Design review of a minibinder for Marinobacter RNA 2',3'-cyclic phosphodiesterase

The target is RNA 2',3'-cyclic phosphodiesterase from Marinobacter.

Target sequence: MQRLFFALEMPEPVREKLLRIKAPVAGARWQSDAQLHLTLLFLGNVPPETVPDISLALRELSLRQFDLHVCGLGCFGQPDTPRNLWAGVSPEAPLIALQAALKERLNHLGFSFEKRPFRPHITLARFKKQPGSVQWLLTEHGQDDFGVVPVRDFVLLQSTQGSRGSDYTVLERFPLIESP

Starting binder sequence: QDELDEYFDSEEEREAFLRFYREDYVPGQAAAQGRSPDEFSYEKDPELFNFNLPHALDAYAQYQEEQQQ

Structure prediction before any mutation:
């Protein structure tokens, strides 16, 4: 079984700016440079023999390239007791369309996905119990501009457990159609 | 031991998360593999549970926000 998900990679200039948000907050588990990404669709455990079928199903996608702006901070949970601190993205519509197209293609292979609305974001930190507040980060950096992500492709990532948390390996890269 | 003790102080919160995990988060993955949601528990598959856990915690935080609207 392989632990797989689809994601957008963050370019180095965006990653450098996102990493600057790291600060002393109790209980924070900050994402490393190599861990920063935008998750499109989580697959979970996948039999290795199914991966070629997934790859084939997605090579015929006809979705156009677009740019994302990474701007602002938010959190899941309350700012004084956060669960997740994240950077926001806009526009969301092309991301929602991309995820919906992935789900539709994979439903034909027998996959089934949660029905909760997609909330695109880039996780910066997750928090253990009794976390420190992130309110001051939201106040000071909540409107920061982290730059532009040219979305030219998306990737299938394999997750493995390393000594410093999850390690991600690109199994396949799926180009989007050039914009006029 | 699962890592839930790092994230939840009370048994009530822990049980609420585990109910969400079994009833809301994993059913799609389970169906795609022809498995029951119970097979995704820490007791049955600790590696799978731990792989899902950070993503399930994020989904749970979003779920809780929706319930408080």

All structures and binding outcomes here are computed predictions, not experimental measurements.

1. The variant D9→L/D24→E ranks about level with the starting design, which remains the current lead. In the binder's N-terminal loop, D9 forms a salt bridge with target K129 and a hydrogen bond to Q130; leucine only rests against Q130. In helix 1, D24 pairs with target R116 but lies near the like-charged E114, whereas glutamate makes no lasting contact. Neither salt bridge appears essential here.

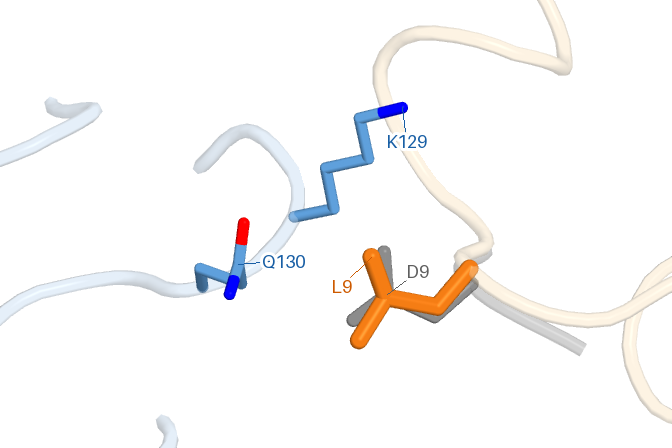
D9→L beside target K129 and Q130, with the old side chain gray, the new one orange and target residues blue. Each close-up shows one of several predicted models, with close polar atoms joined by dashes; the text follows the consensus of the predictions, so the two can differ.

2. With Q33→E/H55→R the modelled interface improves, and this variant becomes the current lead. Position 33 in helix 1 gives up its hydrogen bond to the backbone of target N45. In helix 2, arginine keeps the histidine's contact with target F42 and adds a hydrogen bond to T39, while binder Q62 gains one to target R119. Arginine's longer reach is a plausible cause, though the two substitutions are not tested separately.

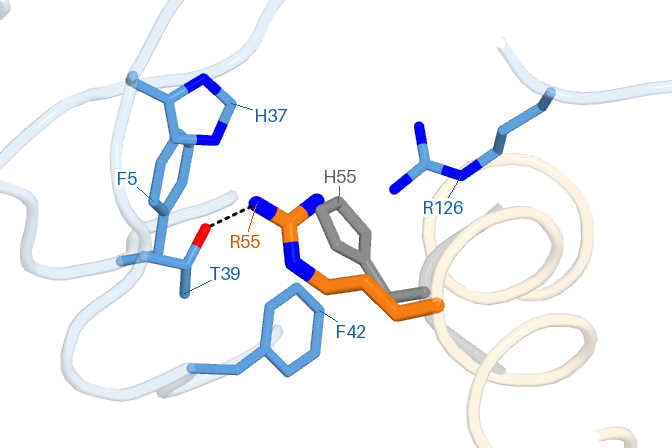
H55→R among target F5, H37, T39, F42 and R126.

3. E6→D leaves the prediction essentially unchanged and is not kept. This loop position hydrogen bonds to target K129 backbone to backbone, and the shorter aspartate preserves that bond while adding contact with target K128. A main-chain interaction can survive a change of side chain, which may explain the tolerance.

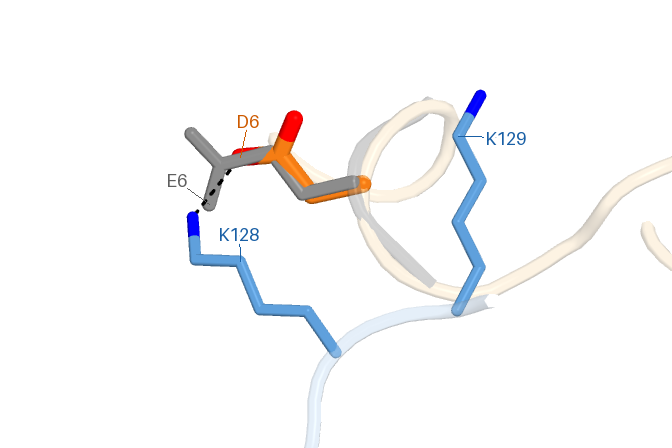
E6→D beside target K128 and K129.

4. Y25→I comes out ahead in the prediction and is carried forward. In helix 1, tyrosine only grazes target F42 and E114, and isoleucine only E114, so the direct contacts explain little. Elsewhere, binder F51 gains contact with target L4 and F5, and binder R55 trades its hydrogen bond to target T39 for a salt bridge with E114. Salt bridges to target R116 and R119 disappear. The smaller side chain may let helix 2 settle differently against the target.

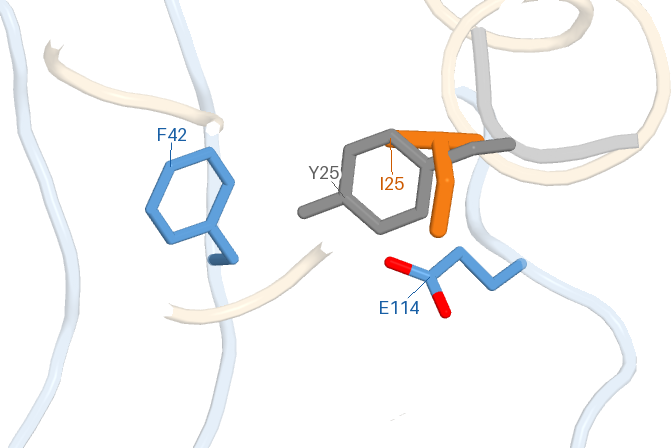
Y25→I near target F42 and E114.

5. E65→F ranks worse than the current lead and is dropped. The glutamate, late in helix 2, lies against target G77 and hydrogen bonds to its backbone. Phenylalanine meets target F76 instead, but its ring cannot make that bond. The aromatic contact seems a poor exchange, although binder D9 also loses its polar links to target K129 and Q130.

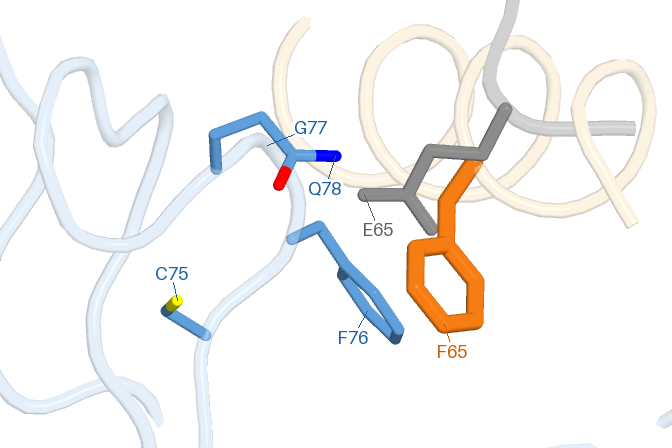
E65→F beside target C75, F76, G77 and Q78.

6. The calculation disfavors Y42→A/N52→L, and the current lead stands. Binder loop position 42 has no stable target contact as either residue. In helix 2, leucine sits against target F42, which asparagine only brushes. That added hydrophobic contact does not explain the decline; removing the tyrosine might unsettle the binder's own fold, but either substitution could be responsible.

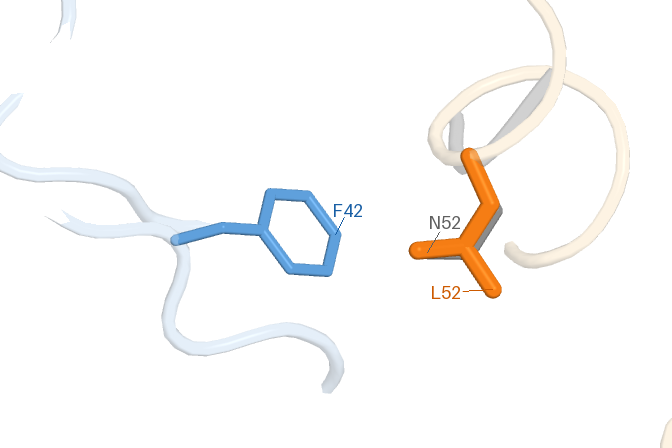
N52→L beside target F42.

7. A32→P/E33→M is predicted to bind more weakly and is set aside. Both helix 1 positions start with only glancing contacts; afterwards proline meets target F111, and methionine lies against target M1 and N45. However, binder F51 loses contact with target L4. Proline lacks the amide hydrogen used in helical hydrogen bonding, so backbone strain could outweigh the new contacts, though its effect is not isolated.

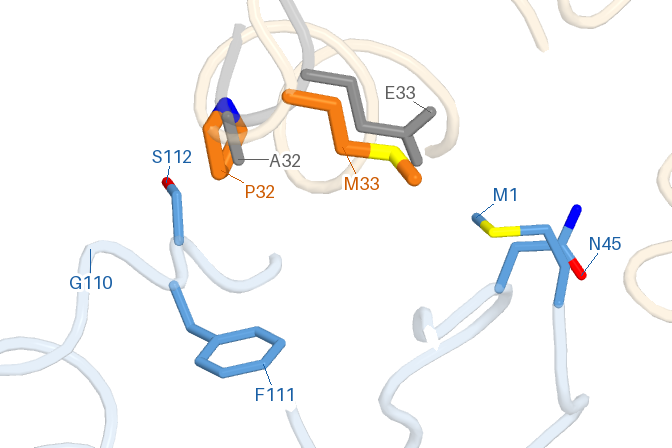
A32→P/E33→M near target M1, N45, G110, F111 and S112.

8. With E6→D/Y7→N the modelled interface deteriorates sharply, and neither substitution is kept. In the binder loop, Y7 lies against target F127 and K128 and hydrogen bonds to R29; asparagine retains only the backbone hydrogen bond to target R83. Aspartate at position 6 also loses a salt bridge with target R29. Since E6→D alone is neutral in variant 3, the missing ring is the likelier cause, although that earlier lead has no such bridge to lose.

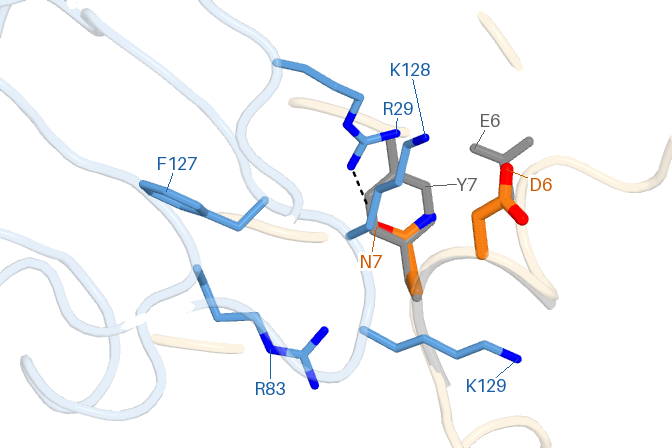
E6→D/Y7→N among target R29, R83, F127, K128 and K129.

9. Q29→H/L48→H/R55→M falls far behind in the prediction and is discarded. In the current lead, Q29 in helix 1 hydrogen bonds to the backbone of target N45. From helix 2, L48 covers target G44 and N45, and R55 touches target F42 and pairs with E114. The variant cannot be placed reliably on the target, so its contacts are unknown. Methionine cannot form the salt bridge, but any of the three substitutions may contribute.

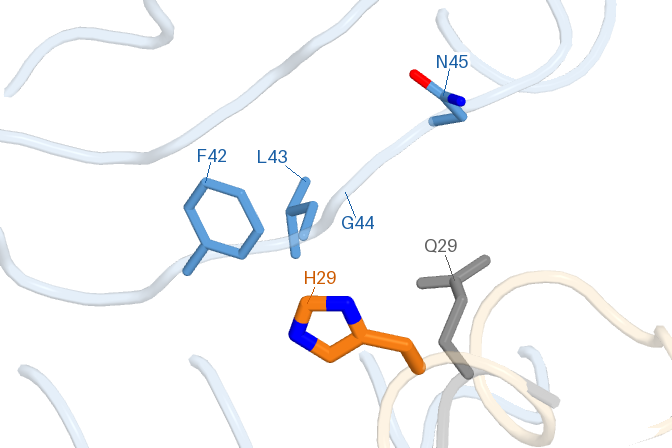
Q29→H near target F42, L43, G44 and N45.

10. E6→V/I25→V/E66→D ranks worse, leaving the current lead in place. Valine at loop position 6 keeps the backbone bond to target K129 and touches K128, but cannot pair with R29. Binder position 25 stays peripheral, and the shorter acid at 66 in helix 2 switches its salt bridge from target R116 to R119. Binder R55 now lies near the like-charged target R116. Poorer charge matching is a reasonable reading, without singling out one substitution.

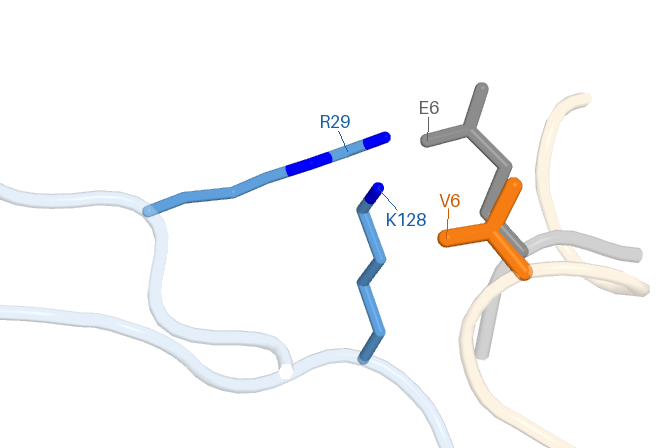
E6→V beside target R29 and K128.

11. R55→T is strongly disfavored by the calculation and is not retained. Threonine still touches target F42 from helix 2, but it is short and neutral, and the salt bridge with target E114 vanishes. Binder F51 also loses contact with target L4. This single substitution shows that arginine matters to the prediction, probably through its reach and charge; threonine's poor fit to helices may add to the cost.

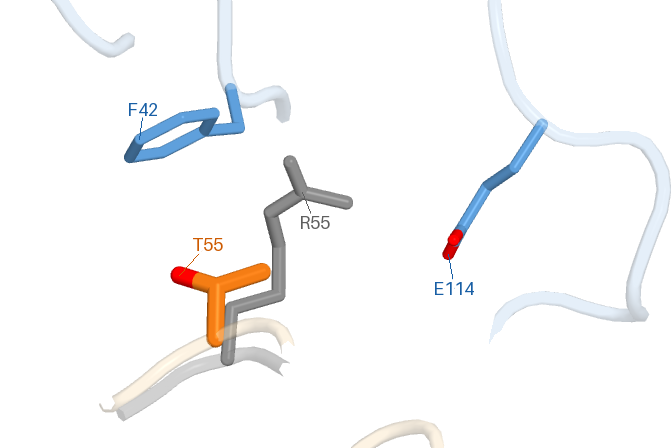
R55→T beside target F42 and E114.

12. E6→V/Y7→W/E47→Y is predicted to bind much more weakly and is rejected. In the current lead, loop residue E6 pairs with target R29, Y7 fits against target F127 and K128, and E47 in helix 2 pairs with target R3. The variant has no trustworthy placement from which to read new contacts. Removing acids that face arginines could hurt, as could a bulkier ring at position 7, but these effects cannot be separated.

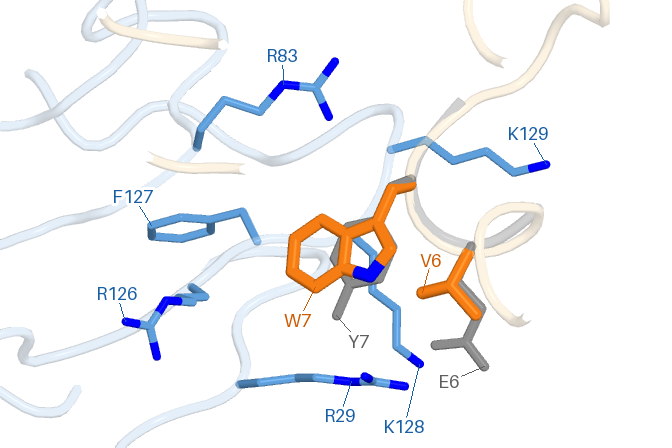
E6→V/Y7→W laid onto the earlier design's pose, near target R29, R83, R126, F127, K128 and K129.

13. P27→A/A31→R/S41→T ranks better and becomes the current lead. Binder positions 27 and 31 are in helix 1 and position 41 is in a loop, and none holds a consistent target contact before or after. The contacts therefore do not explain the gain. Replacing a helical proline with alanine may steady the fold, but that is conjecture, and the credit belongs to the set.

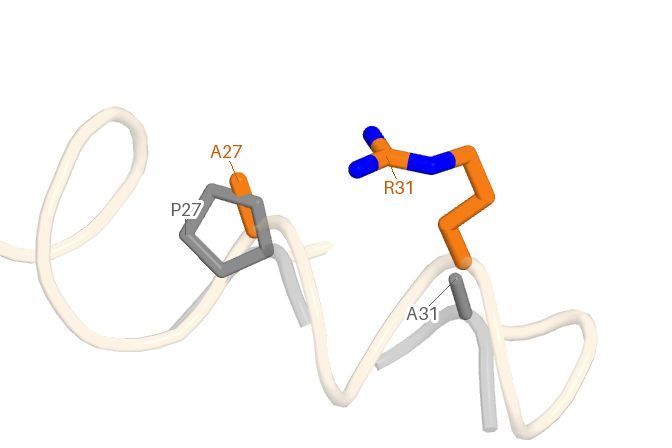
P27→A/A31→R, with no target residue close enough to be drawn.

14. Q62→N makes little difference to the ranking, so glutamine stays. Both amides contact target F76 from helix 2 and hydrogen bond to target R119, and asparagine also rests against that arginine. The shorter side chain apparently does the same job.

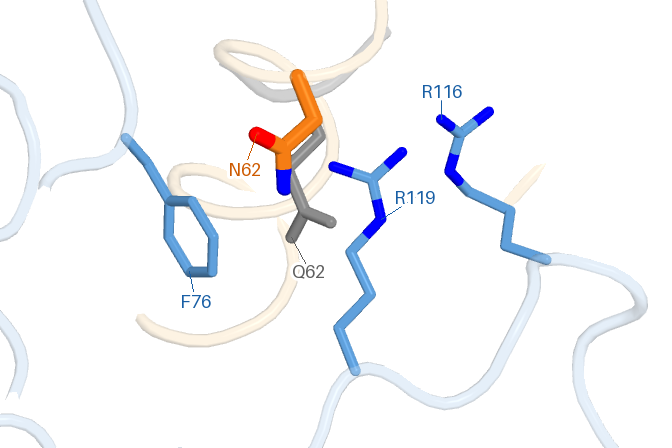
Q62→N near target F76, R116 and R119.

15. L48→W/R55→H/E65→S ranks far worse and is not adopted. All three positions lie in helix 2. Tryptophan contacts target G44 and N45 as leucine does, and serine keeps the hydrogen bond to the target G77 backbone but loses the packing there. Histidine stays against target F42 and E114, with a hydrogen bond replacing the salt bridge. That loss echoes variant 11, although the other substitutions may share the blame.

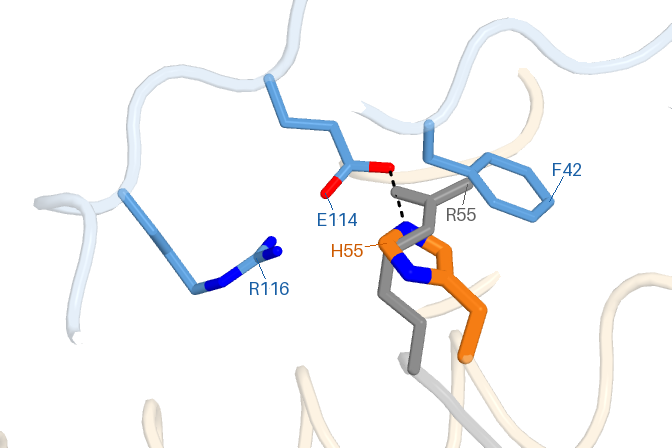
R55→H beside target F42, E114 and R116.

16. D5→A/F51→Y comes out about even with the current lead and is not carried forward. Alanine preserves the loop's backbone hydrogen bond to target K129. In helix 2, tyrosine keeps the ring's contacts with target R3, L4, F42, G44 and S159, loses F5, and adds hydrogen bonds to the backbones of L4 and G44. Those bonds may only repay the cost of taking a hydroxyl out of water.

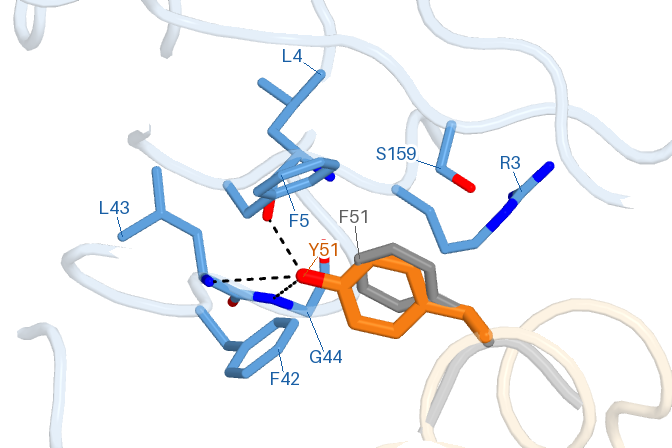
F51→Y among target R3, L4, F5, F42, L43, G44 and S159.

The best design overall is variant 13, which carries Y25→I/P27→A/A31→R/Q33→E/S41→T/H55→R. It ranks far better than the start, and its interface is predicted with confidence.

Final binder sequence: QDELDEYFDSEEEREAFLRFYREDIVAGQARAEGRSPDEFTYEKDPELFNFNLPRALDAYAQYQEEQQQ

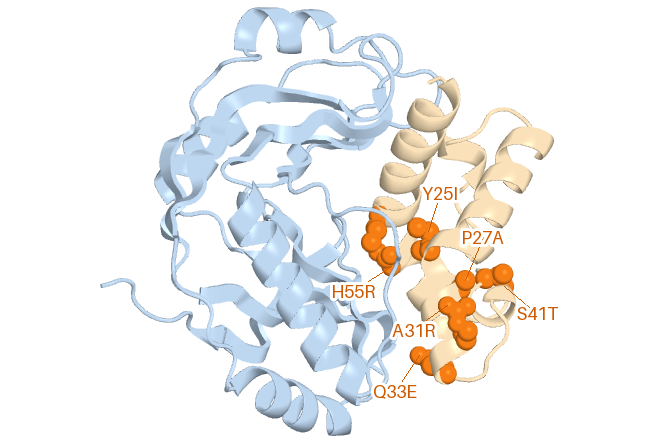
The whole final complex, with the target pale blue, the binder pale orange and side chains that differ from the start as orange spheres.

The predictions favor a binder that engages this target through helix 2 and the N-terminal loop. The clearest preference is arginine at 55, against target F42 and paired with E114. Tyrosine at 7 appears to suit target F127 and K128, and glutamate at 65 is preferred to phenylalanine beside the target G77 backbone. An aromatic ring at 51 and leucine at 48 cover the target strands around F42 and G44, while either amide serves at 62. Binder acids E6, E47, D58 and E66 meet target R29, R3, R126 and R116 respectively, though none of these salt bridges is tested alone.

Away from the main contacts, the calculation favors isoleucine over tyrosine at binder position 25, and A27, R31 and T41 as a group. It disfavors a short neutral residue at 55, and combinations that replace Y7, remove arginine-facing acids at 6 or 47, or put proline at 32. Added hydrophobic contact at the edges is not enough by itself to predict tighter binding.